# Substitutions in a minibinder against a Collinsella LuxR family regulator

The binder covers a largely helical surface of a LuxR family transcriptional regulator from Collinsella, where a patch of alanine and valine is bordered by acidic residues and phenylalanines.

Target sequence: MGRAPDQADAVPLETPELSFDDRLDGFVAAFGLTKRERDVLEALVVSDDSVQDVAAALFLSRSTLYRHIASINKKTGAASRVALINFFWSWTPQD

Starting binder, 92 residues: SVEERKLRLLRAAKIRAAILRNRLRKAYREGASPEEIEELKEEFFANERELFSLMGIPEAYEKAYQAYLENRNLSSEEIFALFEEAVREAPQ

Structure prediction before any mutation:
């Protein structure tokens, strides 16, 4: 979790948000994902779609997609595809 | 059914569109080669054409693409805006 736990003095909501591209690049670098794993993660997190639809979008079989998800989960410590997606969107870089 | 297959194709095309927008955004930001940017643009336009066709608004695609051709110096975000505007202006 990159979010500070003591936000008693609220920061105005107009502060710049981390862009999707910067979040994806940072996450990939932080967990050492390969280019192929980056492509899979990208597709998983752009929408809350079924594995079947994600596989179709990437021109992959479902079994191949599950192998990539398993590898990403191993590298990130996520327990499931749902946990991985939630983790990605809560993640921020430590700068 | 034919309708179910069309919906699956539509969802897949939407996922690809999001992927291609992100990749174009990254390529422009990082100063990728002109060849790489043009290849990504070709993929983006081809997928947008399919997406607009599946949405029943192929004429809106043609309008947006013609607008792009008239100003090829647009940023990635400006290109995306042409297609978003075309969807908003399309007859429902």
């Amino acid at each position: 979790m990159g979010r500070a736990p003591d936000q008693a003095d609220a920061v105005p909501l107009e502060t710049p948000e981390l862009s999707f591209d910067d979040r994806l690049d940072g996450f990939v670098a932080a967990f050492g994902l390969t280019k192929r794993e980056r492509d899979v993660l990208e597709a998983l997190v752009v929408s809350d779609d079924s594995v079947q639809d994600v596989a179709a979008a990437l021109f992959l079989s479902r079994s191949t997609l599950y192998r990539h998800i398993a590898s990403i989960n191993k590298k990130t410590g996520a327990a499931s595809r749902v946990a991985l997606i939630n983790f990605f969107w809560s993640w921020t870089p430590q700068d | 059914s034919v309708e179910e297959r069309k919906l699956r194709l539509l969802r897949a095309a939407k996922i690809r569109a999001a992927i291609l927008r992100n990749r174009l955004r990254k390529a422009y930001r990082e100063g990728a080669s002109p060849e790489e940017i043009e290849e990504l643009k070709e993929e983006f336009f081809a997928n947008e054409r399919e997406l607009f066709s599946l949405m029943g608004i192929p004429e809106a695609y043609e309008k947006a693409y013609q607008a792009y051709l008239e100003n090829r110096n647009l940023s990635s975000e400006e290109i995306f805006a042409l297609f978003e505007e075309a969807v908003r202006e399309a007859p429902q």

Binder helix 1 initially lies across target A43, V46, V54 and A57, with salt bridges on either side. All structures and effects on binding come from a model that predicts the complex and assesses its interface; none is measured. Each variant is compared with the parent sequence, the best design up to that point.

1. I15L+R16A+R29E alters helix 1, where I15 rests against target D49, D53, V54 and A57, R16 meets A57 and F59, and R29 pairs with D21 and D22. Predicted binding is sharply reduced, and no reliable complex emerges. A glutamate facing aspartates could be repelled, although disturbed packing at the other positions may matter as much.

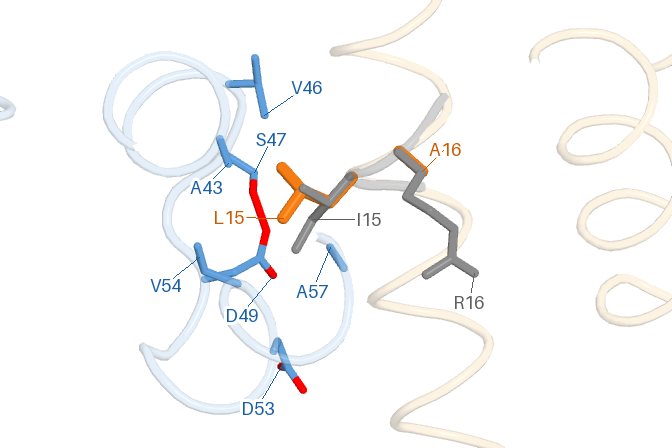
I15L+R16A near target D53, V54 and A57, with old side chains gray, new ones orange and target residues blue. The close-ups each come from a single predicted structure, whose polar contacts are dashed; the text goes by what most predictions agree on, which may be fewer bonds.

2. In R16Q+A18L+L54Q, the outgoing R16 touches target A57 and F59, A18 touches V46, and L54 on helix 2 has no steady partner. The combination is predicted to boost binding greatly and becomes the parent sequence. Q16 hydrogen-bonds to the backbone of target A57, and L18 lies against V46. The binder shifts, losing the salt bridge from R11 to target D53 and bringing its N47, E50 and Q54 against target F59. Recruiting helix 2 may explain the gain, but no single substitution can be credited.

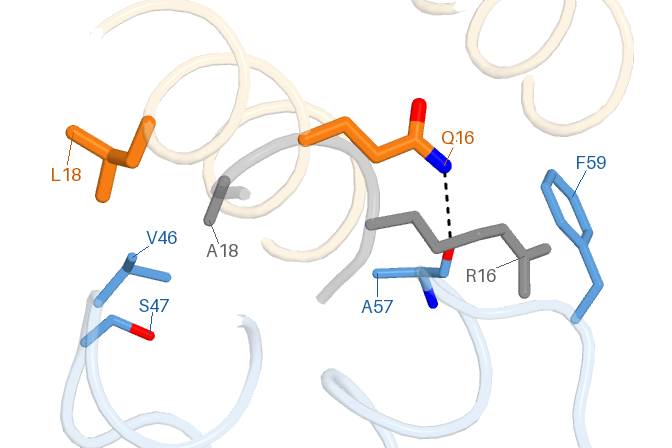
R16Q+A18L beside target V46, A57 and F59.

3. E50R reverses the charge of a helix 2 residue lying against target F59. Predicted binding is improved, and the substitution is carried forward. Arginine keeps the same contact, so the benefit may come from its positive charge near a generally acidic target.

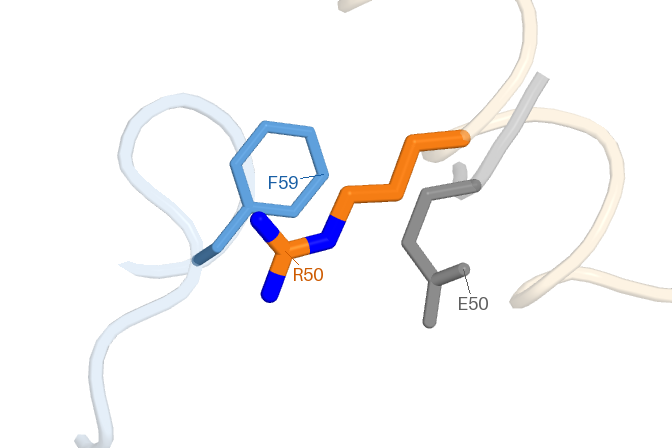
E50R beside target F59.

4. E43M+R50E+E84D changes R50, which contacts target F59, and glutamates in helices 2 and 4 that have no steady contact. This is predicted to diminish binding severely. The binder's placement becomes uncertain, with the loss of R50 the likeliest, though unisolated, cause.

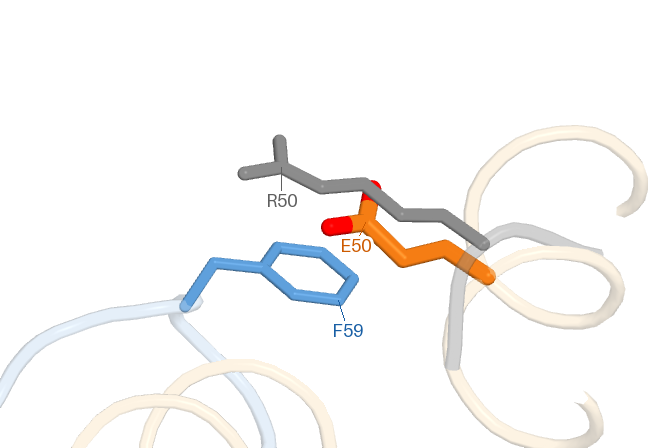
R50E beside target F59.

5. R8E+R11V+L74V replaces R8, which grazes target Q52 and D53, R11, which leans on D53, and a loop leucine without a steady partner. Predicted binding is greatly reduced. No dependable pose remains, perhaps because this end of helix 1 loses positive charge and gains an acid beside target D53.

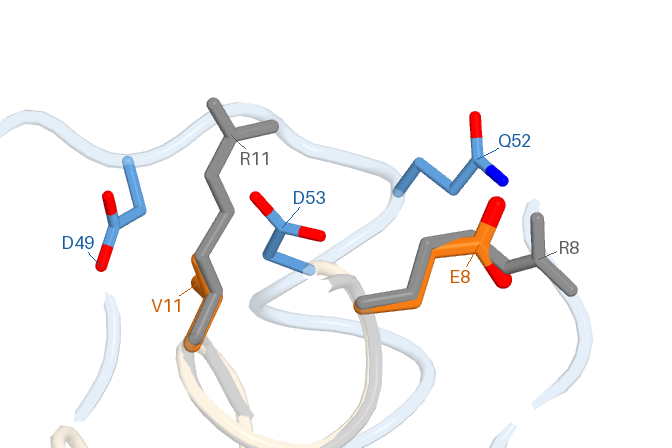
R8E+R11V near target D49, Q52 and D53.

6. L18S+S76N affects L18, against target V46, and S76 in helix 4, hydrogen-bonded to target D9. Predicted binding is essentially unchanged, so the parent sequence stays. S18 still touches V46, the bonds to D9 disappear, and binder R25 gains a salt bridge to target D21. Either the leucine's bulk and those bonds contribute little, or the new bridge compensates.

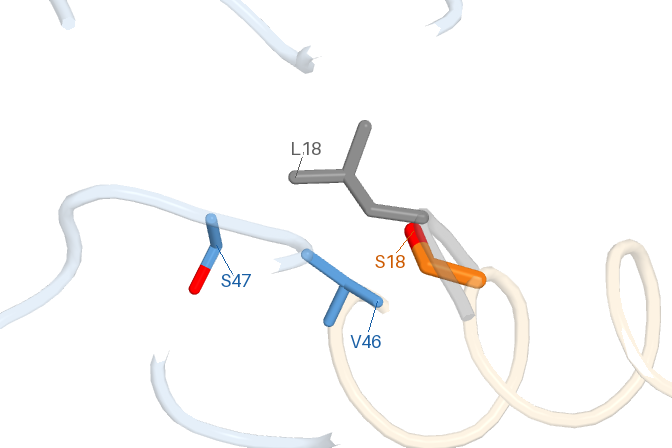
L18S beside target V46 and S47.

7. I19A+R25H+L51V shortens I19, which sits on target E42, A43 and V46, along with R25, on target V11, and L51, on target F59. The variant is predicted to diminish binding strongly. It cannot be placed with confidence, plausibly because smaller side chains leave gaps over the nonpolar patch and F59.

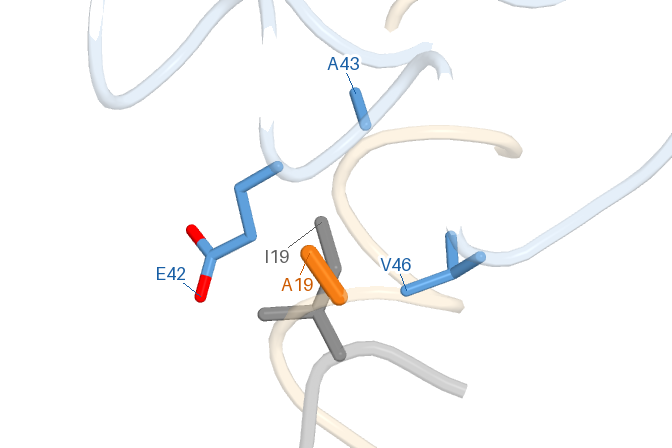
I19A near target E42, A43 and V46.

8. R21N+L24H+S75R involves residues facing the target's N-terminal stretch: R21 brushes D9, L24 rests on it, and S75 meets A8. Predicted binding is much reduced. None of the replacements holds a steady contact, but those peripheral losses do not clearly explain so large a drop.

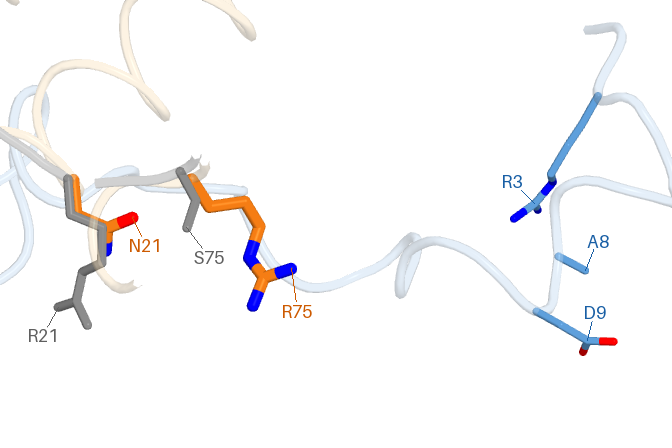
R21N+S75R near target R3, A8 and D9.

9. R8Q+N73M replaces R8, in light contact with target Q52 and D53, and the loop residue N73, against target P5. With predicted binding about the same, neither substitution is kept. Q8 retains the light contacts, M73 has no steady partner, and binder Q54 loses its contact with target F59. A positive charge at position 8 appears dispensable.

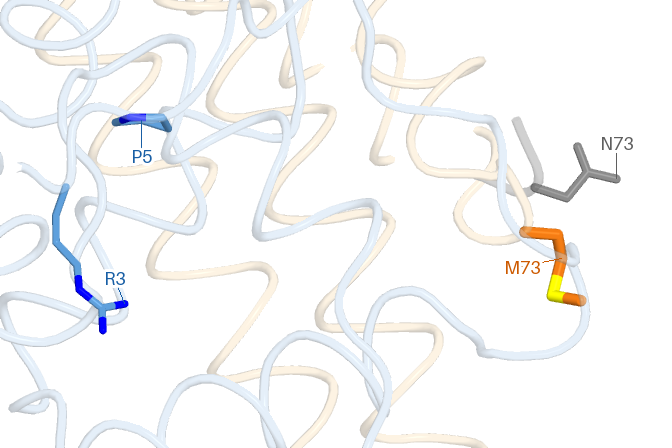
N73M near target R3 and P5.

10. I19E puts an acid in place of the isoleucine covering target E42, A43 and V46. This alone is predicted to diminish binding drastically, leaving no credible pose. Burying a carboxylate on nonpolar surface next to another glutamate is probably costly, since it must shed water and face a like charge.

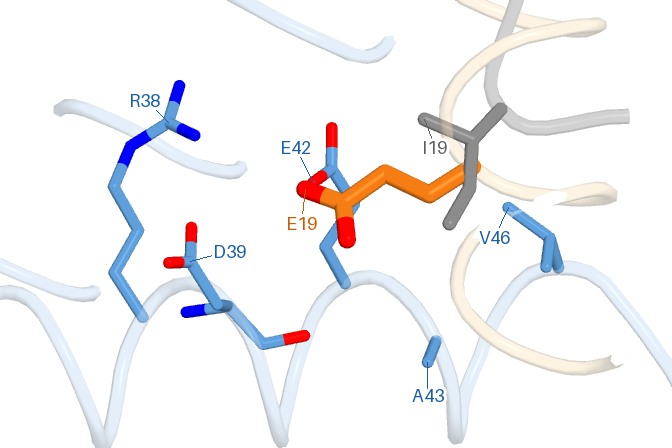
I19E among target D39, E42, A43 and V46.

11. N22E introduces an acid where the binder's asparagine touches target F20. Predicted binding is improved, and this variant becomes the parent sequence. E22 still meets F20, now close to the like charge of target D21, while binder Q16 picks up packing against A57. The longer side chain may fit the ring better, but the contacts offer no clear explanation.

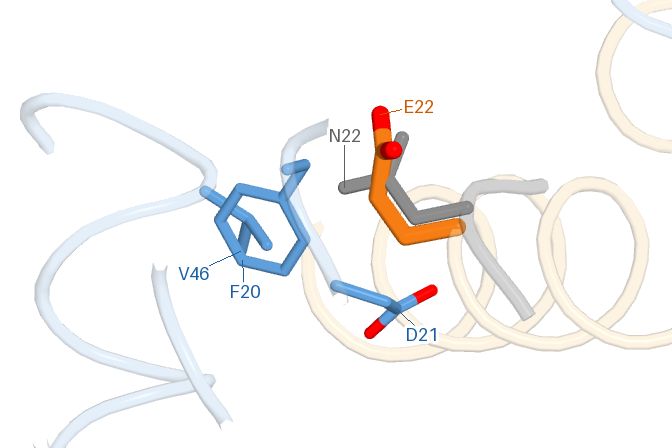
N22E near target F20, D21 and V46.

12. R50E returns glutamate to the position where arginine contacts target F59. Predicted binding is steeply reduced. The binder adopts a different pose, in which E50 has no steady contact. Glutamate was accommodated here in variant 2, so it may be less tolerable now that E22 adds another negative charge.

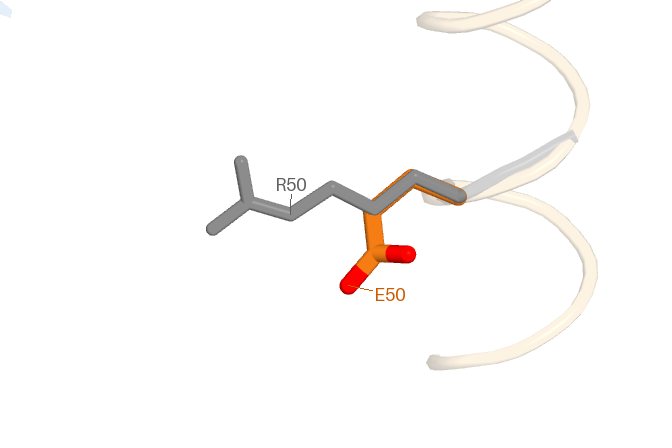
R50E on the binder.

13. Y28F removes the hydroxyl from a helix 1 tyrosine with no steady target contact. Predicted binding is effectively unchanged, and tyrosine is retained. Phenylalanine also lacks a partner, suggesting that the hydroxyl does little for the interface.

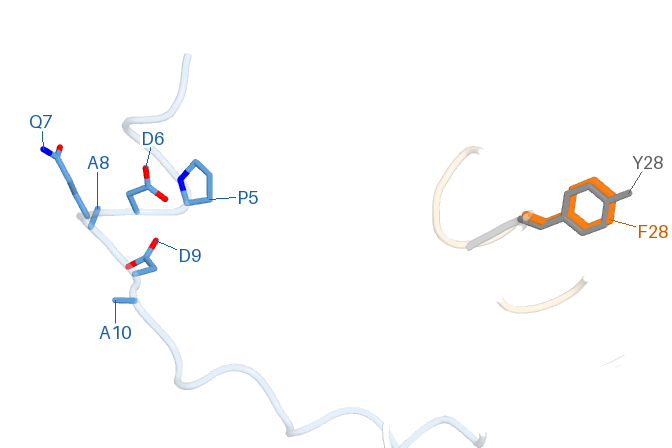
Y28F with target residues P5 through A10.

14. Q54L+N73G changes Q54, against target F59, and N73, which has no steady contact in the current parent sequence. Together they are predicted to diminish binding heavily, and the pose is unresolved. Glutamine may help seat helix 2 in a way that leucine does not, though glycine could also loosen the loop.

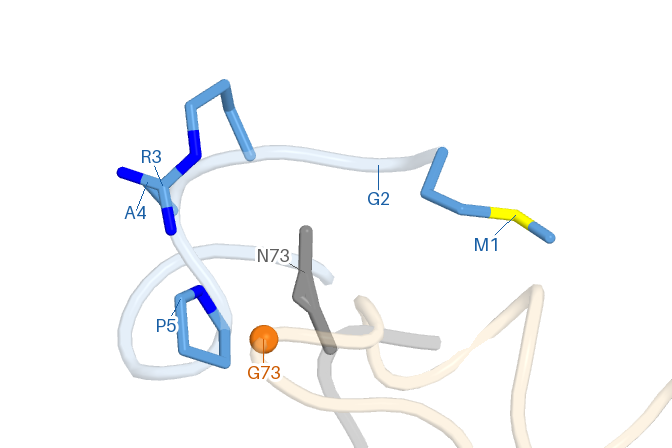
N73G with target residues M1 through P5.

15. Y28I+Q54L+S75T again replaces the glutamine on target F59, now alongside residues in helix 1 and the loop that lack steady contacts. Predicted binding is greatly reduced, with no trustworthy placement. Q54L is common to this variant and the previous one, which casts suspicion on it, although it is not tested alone.

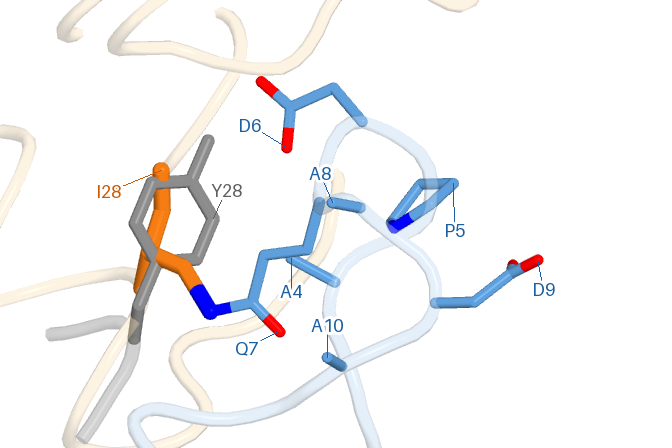
Y28I with target residues A4 through A10.

16. R11K+M55Y exchanges R11, against target D53, and M55, a helix 2 residue without a steady partner. The pair is predicted to boost binding and is carried forward. K11 stays on D53 and Y55 just reaches target A56. Binder R8 gains a salt bridge to D53, while R29 loses a hydrogen bond to target S19. The new bridge may account for the gain, but the two substitutions' shares are unknown.

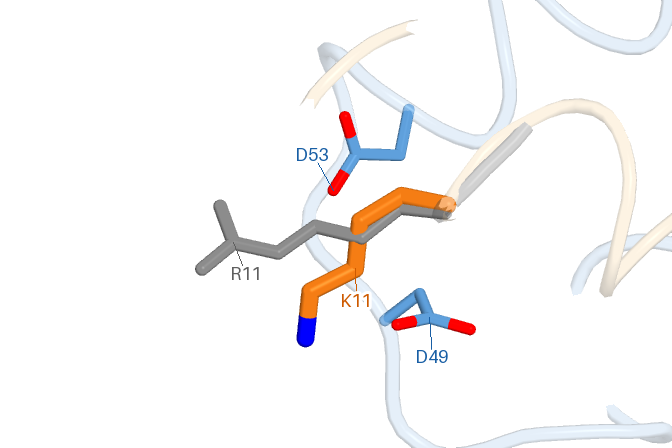
R11K beside target D49 and D53.

17. N47E places an acid at another helix 2 position touching target F59. Predicted binding is reduced by a wide margin, and no convincing complex forms. As at position 50, negative charge seems poorly suited to the surroundings of this ring.

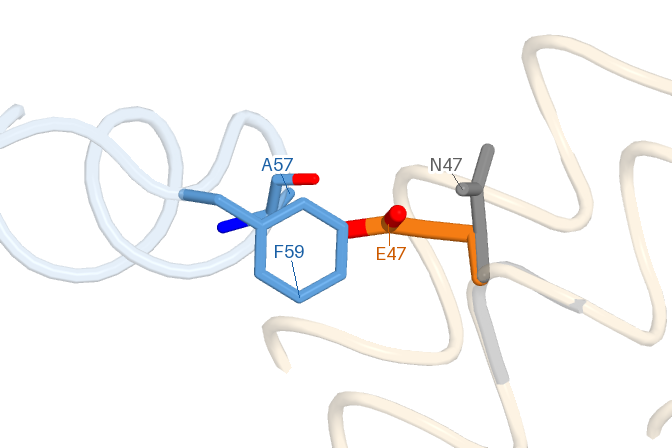
N47E near target A57 and F59.

18. L18K+E22R puts basic residues where the binder meets target V46 and F20, respectively. The variant is predicted to diminish binding and is set aside. K18 touches V46 and S47 and R22 stays on F20, but binder Q16 loses its packing on target A57. That loss, or a charge beside nonpolar V46, may outweigh any attraction to the acidic surface.

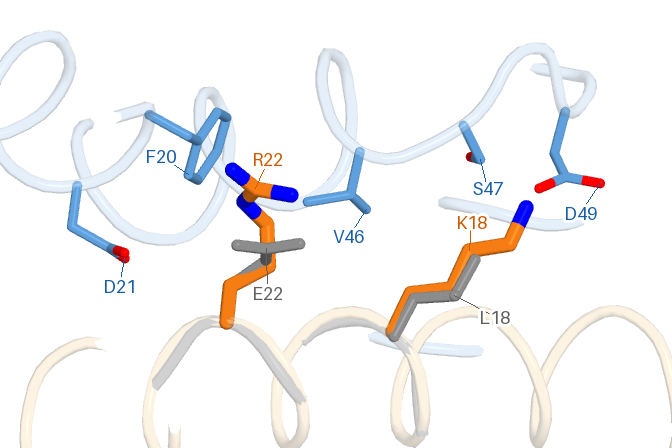
L18K+E22R near target F20, D21, V46 and S47.

The best design is variant 16, which carries R11K+R16Q+A18L+N22E+E50R+L54Q+M55Y relative to the start. Its predicted binding is greatly improved, and its interface is modelled with confidence.

Final sequence: SVEERKLRLLKAAKIQALILRERLRKAYREGASPEEIEELKEEFFANERRLFSQYGIPEAYEKAYQAYLENRNLSSEEIFALFEEAVREAPQ

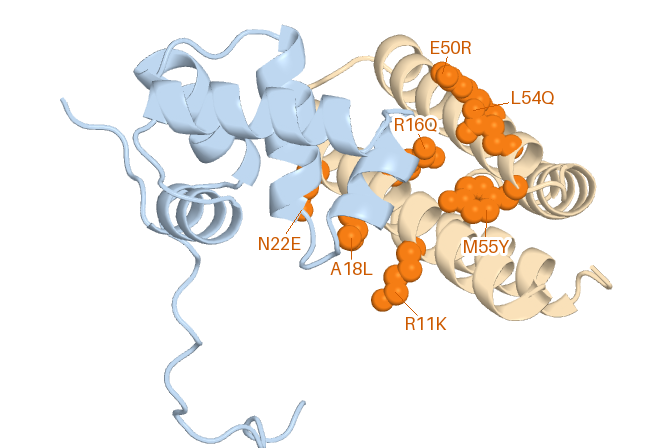
The final complex, with the target pale blue, the binder pale orange and side chains that differ from the start as orange spheres.

Against this target, the predictions favor a nonpolar center on binder helix 1, with A12, I15 and I19 covering the alanine and valine patch. The evidence is clearest for I19, whereas neighboring position 18 accepts leucine or serine. Around this center, the favored design has Q16 bonding to the target backbone and E22 against target F20. Its basic residues face the acidic rim: R8 and K11 at target D53, R23 at D39 and E42, K26 at D25, and R29 at D21.

On helix 2, the predictions favor surrounding target F59 with neutral N47, basic R50, nonpolar L51 and probably glutamine rather than leucine at 54. They disfavor acids at binder positions 19, 47 and 50 and, less certainly, smaller side chains at 19 and 51. Charge is best judged site by site: despite the target's acidity, glutamate is preferred to asparagine at 22, and making both 18 and 22 basic reduces predicted binding.